Replacing residues in a nanobody against an aspartate/glutamate racemase family protein

The target, from Alphaproteobacteria and possibly one domain of the full protein: MNAEARALERGGADLLILATNTMHKLADQMMAGVSVPLLHIADATAAAIRQKGLKNPGLMATAFTMEQAFYTDRLAAAGLCPLVPVAADRAGTHQIIYEELCRDIVNEDSRSRFVAIARRLAERGADCLILGCTEVGMLLDQGNVPVPVFDTTLVHCHAALTAALAG

The starting binder, a 118-residue nanobody: EVQLVESGGGLVQPGGSLRLSCAASDYLSSFIIIGWYRQAPGKGREFVAAISFYDLTLYADSVKGRFTISRDNSKNTVYLQMNSLRAEDTAVYYCAALHKRNLRRIYWGQGTQVTVSS

In silico complex, binder last:
Amino acid sequence: MNAEARALERGGADLLILATNTMHKLADQMMAGVSVPLLHIADATAAAIRQKGLKNPGLMATAFTMEQAFYTDRLAAAGLCPLVPVAADRAGTHQIIYEELCRDIVNEDSRSRFVAIARRLAERGADCLILGCTEVGMLLDQGNVPVPVFDTTLVHCHAALTAALAG
Amino acid sequence: EVQLVESGGGLVQPGGSLRLSCAASDYLSSFIIIGWYRQAPGKGREFVAAISFYDLTLYADSVKGRFTISRDNSKNTVYLQMNSLRAEDTAVYYCAALHKRNLRRIYWGQGTQVTVSS
Repeated sequence: MNAEARALERGGADLLILATNTMHKLADQMMAGVSVPLLHIADATAAAIRQKGLKNPGLMATAFTMEQAFYTDRLAAAGLCPLVPVAADRAGTHQIIYEELCRDIVNEDSRSRFVAIARRLAERGADCLILGCTEVGMLLDQGNVPVPVFDTTLVHCHAALTAALAG
Repeated sequence: EVQLVESGGGLVQPGGSLRLSCAASDYLSSFIIIGWYRQAPGKGREFVAAISFYDLTLYADSVKGRFTISRDNSKNTVYLQMNSLRAEDTAVYYCAALHKRNLRRIYWGQGTQVTVSS
């Protein structure tokens, strides 16, 4: 850690080393204070969605995130109208995350199920999709989702990196 | 496993141009950042340029104004356009990336040789 900071000081700005160090710090903060980082992530995601002029994010994440009022209320306080999948789709998403994706198992049948859930959200009026945890991003990205995608990990990493560069 | 494959290196005269490519084995949306490092004989690797998923770019002072990093998401490829090449740009150029699923590892390509010689 200190070696990377000293390399940046001696060699000028090295964006990849800065990003790696910033992501290590972020990962440690998430392990230490899960609820506080989750609310910060929601704010950054809402800002990114509003910047694109979008209003109706569908949310795919763990059941905890999709069903907790904190996260969806935070998005609503930012002027958005979040949608979550129906109960069966939330249960299926959660099961795949914990039984497969947290174990680094990538199943193409599960990818097809996630794509179908995202399409159902779009059919219900979602104008974008939030990938609310890293695991959902193992199966979905802009290439297989029919609306703009906001990966909260990437959004949060970008915000942290932008702040580190400004400081 | 994440793989990065560089191409486009070669021999060029001073003042010439080359375009390096880094093809990724995963969607570019899976990488927080992709960039280029170079290593001249007998020297350590030095940062050249990087681009984030949201197009935040940074360049080493020695290449600003001459090199441009860009990406093509449809080809999962990042490019380094190198103009006004100088002898001191001679090096092996490596693509490097930070993947969102492994925040503690930098993935490296095999390198492509750029030689600037009269």

The target site was largely helical, with hydrophobic stretches around Leu15 to Met23 and Leu154 to Leu165, and loops bearing Asp14, Asp104 and Asp141. Numbering runs sequentially along each chain, without an antibody scheme. Every structure and binding outcome here was computed, not measured.

Step 1 changed the binder's Leu103 to Arg in CDR3. The starting design could not be placed reliably on the target, so its contacts were unknown. By the model's reckoning, the variant was a weaker binder. It had no reliable placement either.

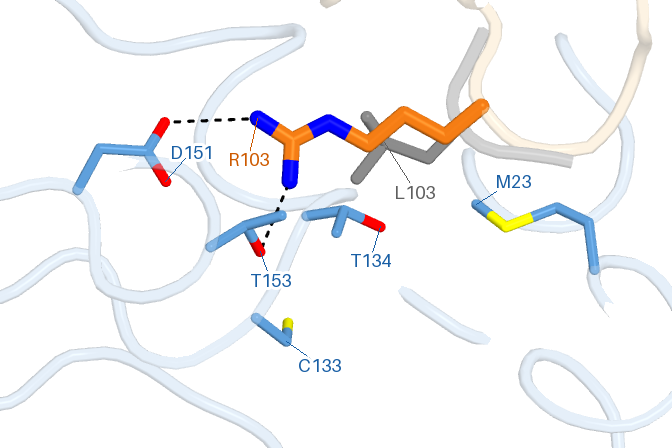
Leu103 to Arg near target Met23, Thr134 and Asp151, with the old binder overlaid on the new pose, the old side chain gray, the new orange and the target blue. Here and below, any dashes link polar atoms that lie close in one sampled model; a bond that most other predictions lack is treated as absent in the text.

Step 2 changed the binder's Arg104 to Leu, removing a CDR3 charge with no known partner. The predicted result was a loss of binding, and the docking stayed too uncertain to say why.

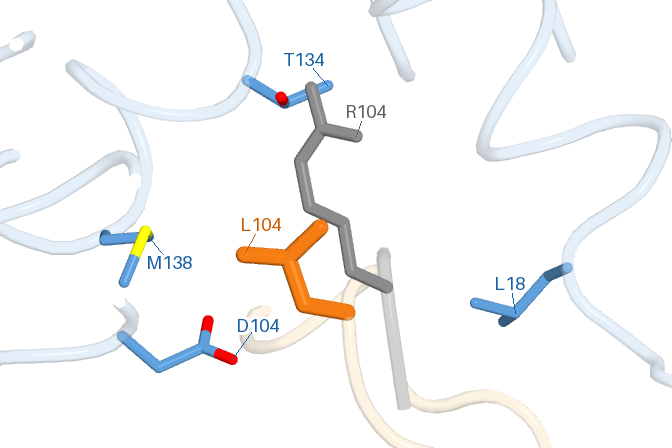
Arg104 to Leu, old binder overlaid on the new pose, with target Asp104, Thr134 and Met138.

Step 3 took the binder's Phe53 to His, a smaller, more polar ring in CDR2, again without known contacts. For predicted binding this was about neutral. The pose remained unresolved, and Phe stayed.

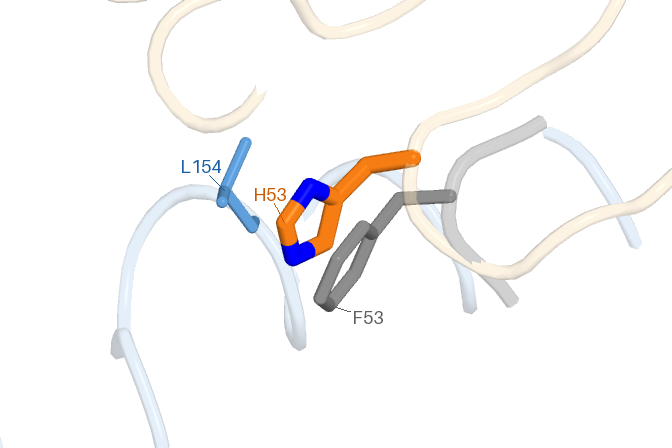
Phe53 to His beside target Leu154.

Step 4 changed the binder's Lys100 to Tyr, trading an unplaced CDR3 charge for an aromatic ring. The model judged this a weaker binder and offered no dependable pose.

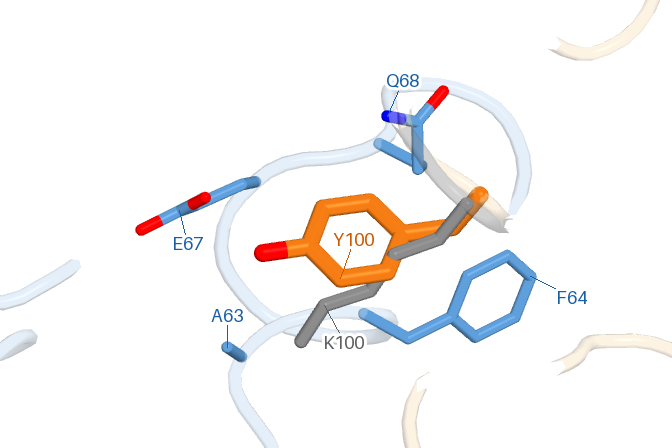
Lys100 to Tyr, old binder overlaid on the new pose, with target Phe64, Glu67 and Gln68.

Step 5 reversed that same charge, Lys100 to Glu. A loss of binding was predicted. Neither variant had trustworthy contacts, but together they suggested that the positive charge was useful.

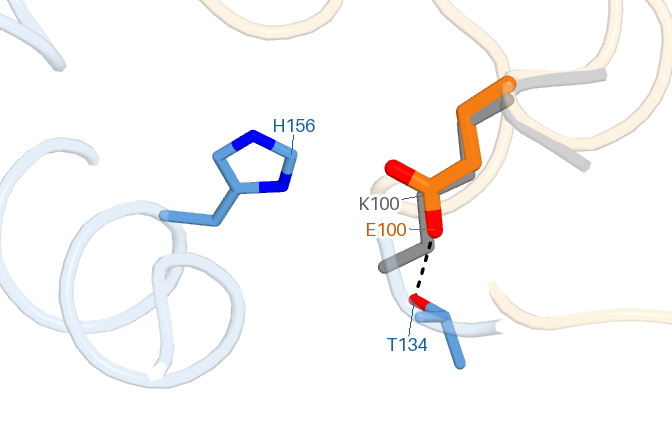
Lys100 to Glu, old binder overlaid on the new pose, with target Thr134 and His156.

Step 6 changed the binder's Leu98 to Asp in CDR3, where the leucine's partners were unknown. This was computed to be detrimental. Burying a carboxylate is costly, though the uncertain pose could not confirm that explanation.

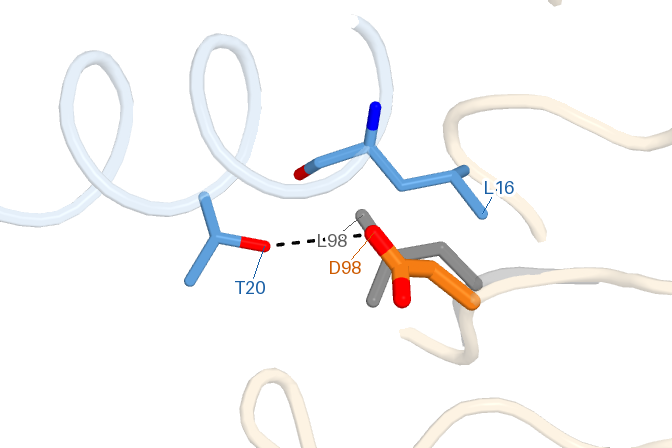
Leu98 to Asp, old binder overlaid on the new pose, with target Leu16 and Thr20.

Step 7 took the neighbouring Ala97 to Glu, enlarging and charging a residue with no established contacts. The model rated the variant weaker, with no clear structure to explain it.

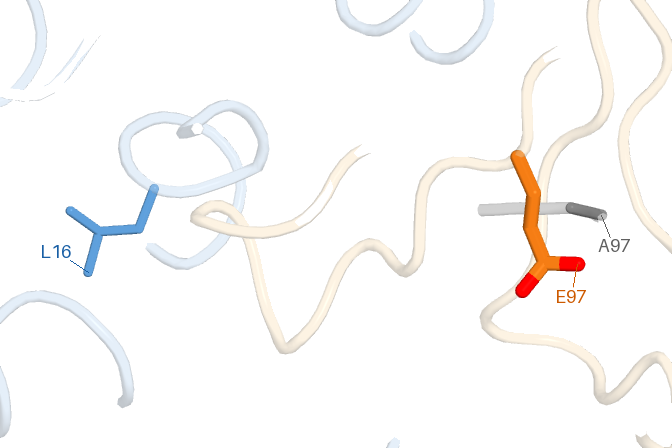
Ala97 to Glu with target Leu16.

Step 8 changed the binder's Tyr54 to Thr, removing a CDR2 ring whose position on the target was undetermined. Binding was expected to fall, and the pose was still in doubt.

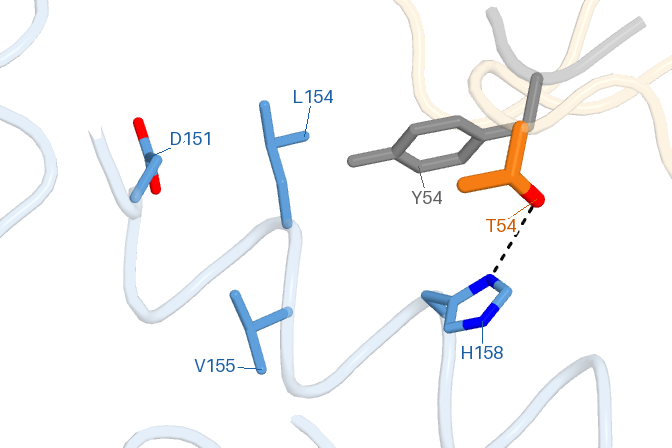
Tyr54 to Thr with target Leu154, Val155 and His158.

Step 9 changed the binder's Tyr27 to Trp in CDR1, where the tyrosine had no assignable contacts. For predicted binding this was highly beneficial, and the variant became the working design. The complex now had a credible pose, with Trp27 lying against the target's Leu139, Leu140 and Asp141. The broader indole probably covered enough of this patch to anchor the binder.

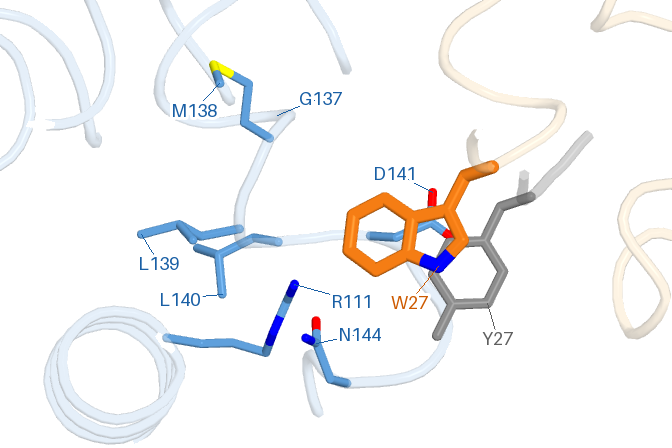
Tyr27 to Trp with target Leu139, Leu140 and Asp141.

Step 10 combined Ser29 to Phe in CDR1 with Tyr54 to Gln. Ser29 had hydrogen-bonded to the target's Asp141, while Tyr54 had rested on its Leu154, Val155 and His158. By the model's reckoning, this was a far weaker binder than the working design. The pose became unreliable again. Losing the hydroxyl, the ring or both could have been responsible.

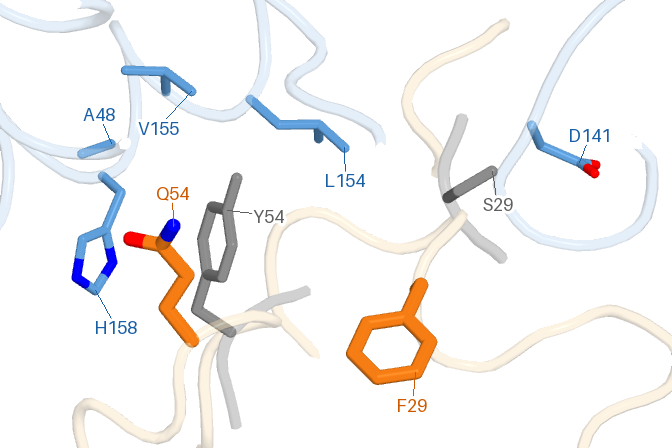
Ser29 to Phe and Tyr54 to Gln with target Asp141, Leu154, Val155 and His158.

Step 11 changed the binder's Ile33 to Val in CDR1. The isoleucine had only grazed the target's Leu15 and Leu16. The predicted result was an improvement, and Val33 was carried forward. It settled against both leucines and Ala19. The binder's Ala50, Leu58 and Leu98 also picked up the target's Leu15, Asp14 and Ala19 respectively, although Leu58 left Leu165. Removing one methyl group apparently let the surfaces fit more closely.

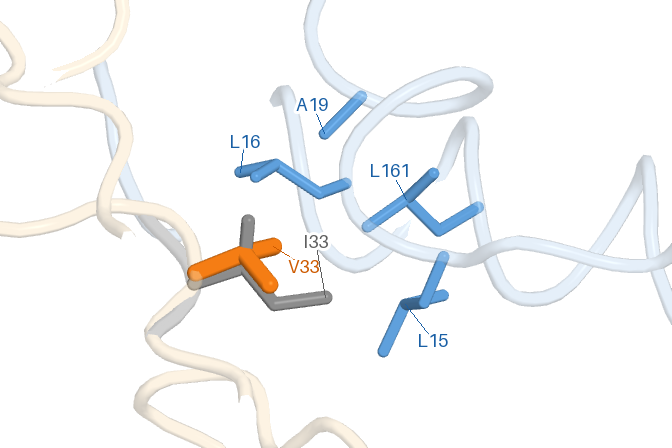
Ile33 to Val with target Leu15, Leu16 and Ala19.

Step 12 paired Ser52 to Asp in CDR2 with Ile106 to Leu in CDR3. Ser52 had brushed the target's Leu15 and His158, and Ile106 had leaned on its Leu16. The pair was computed to be highly beneficial, and both joined the working design. Asp52 sat against His158 and hydrogen-bonded to it, while Leu106 kept the Leu16 contact. A carboxylate suits a histidine partner, but the leucine's different branching may also have helped, and neither replacement was tried alone.

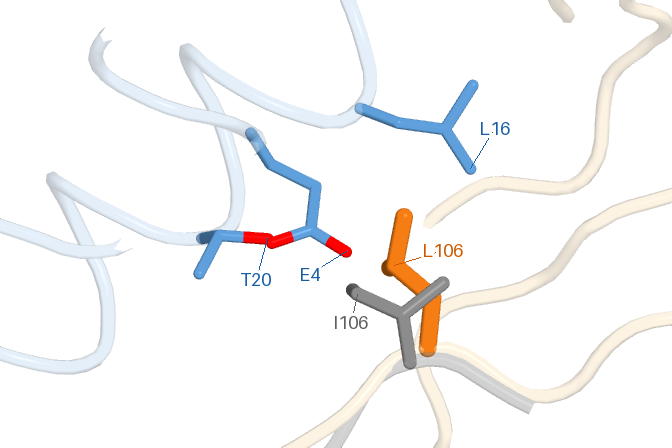
Ile106 to Leu with target Glu4, Leu16 and Thr20.

Step 13 changed the binder's Asp52 to His, replacing the carboxylate bonded to the target's His158. The model made this a far weaker binder. His52 still touched His158, added Leu154 and hydrogen-bonded to the target backbone there, so the drop did not come from a lack of contact. The compact acid probably complemented His158 better than another imidazole did.

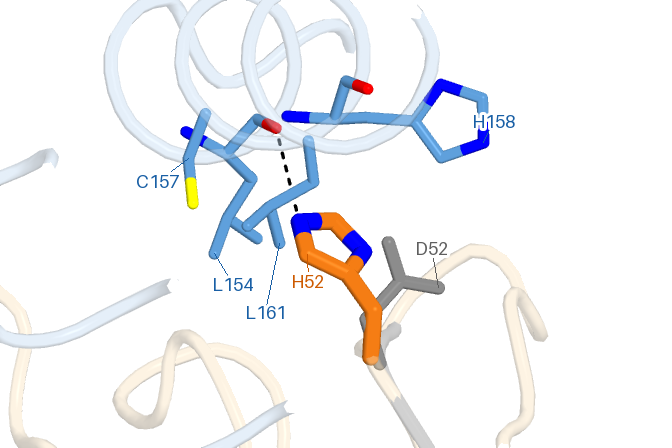
Asp52 to His with target Leu154, Cys157, His158 and Leu161.

Step 14 combined Trp27 to Val with Leu103 to Asn. Trp27 had covered the target's Leu139 to Asp141, while Leu103 had touched its Met23 and made a backbone hydrogen bond to its His24. A large loss of binding was predicted. Neither new residue held a lasting contact, and the binder's Ser29 lost its bond to Asp141. Both replacements removed hydrophobic surface, so either could have contributed.

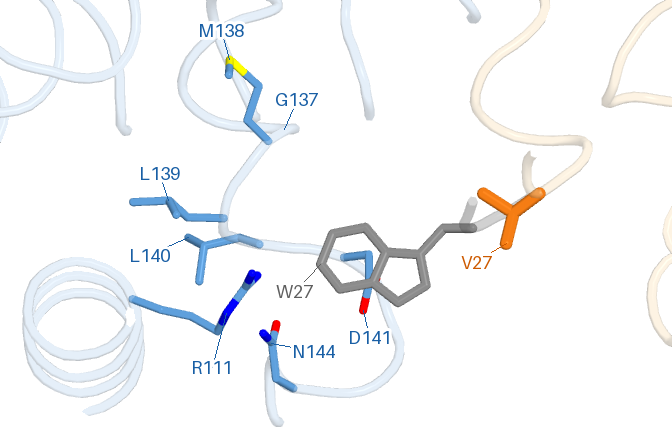
Trp27 to Val with target Leu139, Leu140 and Asp141.

Step 15 tried Trp27 to Phe with Val33 to Leu, altering the indole on the target's Leu139 to Asp141 and the valine on its Leu15 and Leu16. In the predictions this was strongly detrimental. Phe27 reached only Asp141, and Leu33 met Leu16, Ala19 and Leu161. The binder's framework residues Tyr37 and Phe47 both left the target's Asp14, with Tyr37 losing a hydrogen bond and Phe47 moving to Leu15. The ring may have been too small, the leucine too bulky, or both.

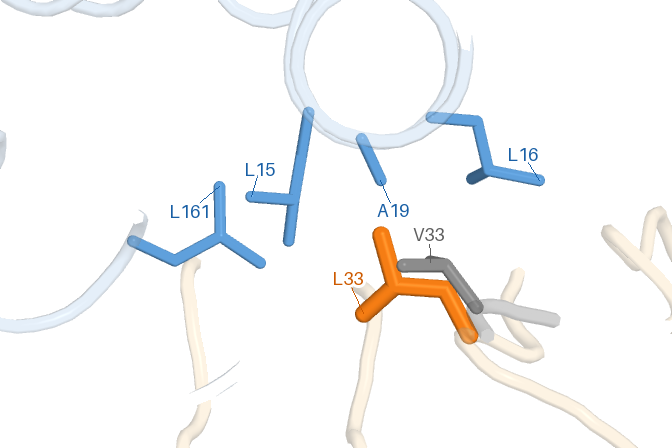
Val33 to Leu with target Leu15, Leu16, Ala19 and Leu161.

Step 16 changed the binder's Arg101 to Phe in CDR3. The arginine had formed salt bridges with the target's Asp104 and Glu135, hydrogen-bonded to its Thr134 and Leu101 backbone, and lain along Thr134 and Met138. The variant was modelled as a far weaker binder. Phe101 touched Thr134, Gly137 and Met138, and the binder's Ile32 gained the target's Leu154, but the polar network was gone. Nonpolar contact evidently could not replace a cation beside these acids.

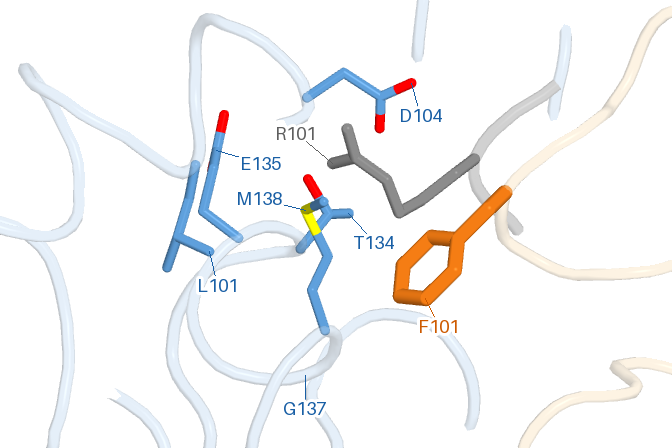
Arg101 to Phe with target Leu101, Asp104, Thr134, Glu135 and Met138.

Step 17 combined Ser29 to Phe with Phe53 to Tyr. Ser29 had bonded to the target's Asp141, and Phe53 had touched its Leu154. The predicted result was a loss of binding. Tyr53 kept Leu154, Phe29 contacted Leu131, Asp141, Val149, Asp151 and Leu154, and the binder's Trp27 gained the target's Arg111. Trading a hydrogen bond for a ring against two acids may have outweighed the extra contact. That would fit step 10, although Phe29 was never tested alone.

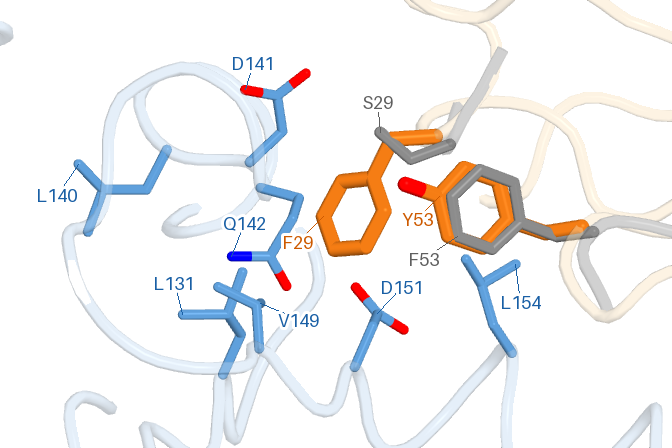
Ser29 to Phe and Phe53 to Tyr with target Leu131, Asp141, Asp151 and Leu154.

Step 18 paired Val33 to Ile with Leu106 to Asp. Both old residues had touched the target's Leu16, and Val33 also its Leu15. For predicted binding this was detrimental. Ile33 only skimmed Met23 and Leu161, while Asp106 hydrogen-bonded to His24. The binder's Ile32 lost the target's Met23, and Tyr37 lost Asp14. The isoleucine had already fared worse than valine, and an acid is a poor partner for Leu16, so both may have hurt.

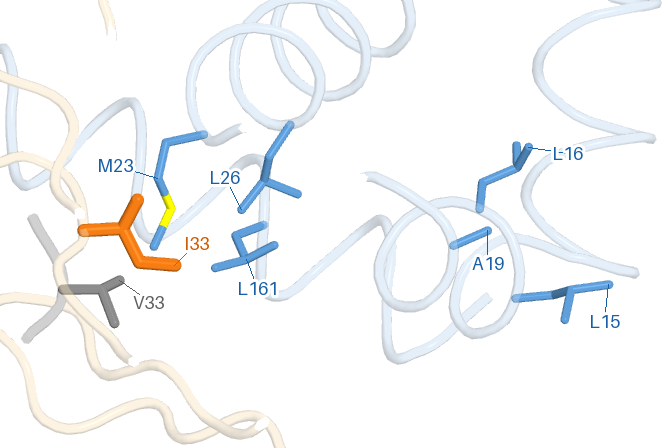
Val33 to Ile with target Leu15, Leu16, Met23 and Leu161.

The best design was the one from step 12, carrying Tyr27 to Trp, Ile33 to Val, Ser52 to Asp and Ile106 to Leu. It had a confidently modelled interface and was predicted to bind far better than the start.

Its sequence: EVQLVESGGGLVQPGGSLRLSCAASDWLSSFIVIGWYRQAPGKGREFVAAIDFYDLTLYADSVKGRFTISRDNSKNTVYLQMNSLRAEDTAVYYCAALHKRNLRRLYWGQGTQVTVSS

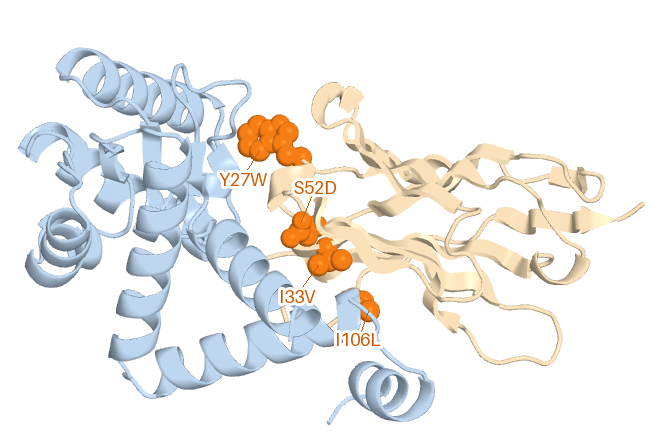
The final complex, with the target pale blue, the binder pale orange and the changed side chains as orange spheres.

For this target, the predictions favored hydrophobic side chains of the right size: a broad Trp at binder position 27 over the target's Leu139 to Asp141, and a small Val at 33 against its Leu15 and Leu16. The binder's Leu98, Leu103 and Leu106 covered the target's Leu16 to Met23 stretch, while its Phe53 and Tyr54 lay on the helix bearing Leu154.

Among polar residues, they favored Arg101 for the target's Asp104 and Glu135, Lys100 for a salt bridge to its Asp151, and Asp52 for its His158. The binder's Ser29 and Tyr37 supplied hydrogen bonds to the target's Asp141 and Asp14.

They argued against removing CDR3's positive charges, putting charges at binder positions 97, 98 or 103, shrinking 27 or 54, enlarging 33, and putting His at 52. Phe29 and Asp106 also looked unpromising, though each was seen only alongside another replacement.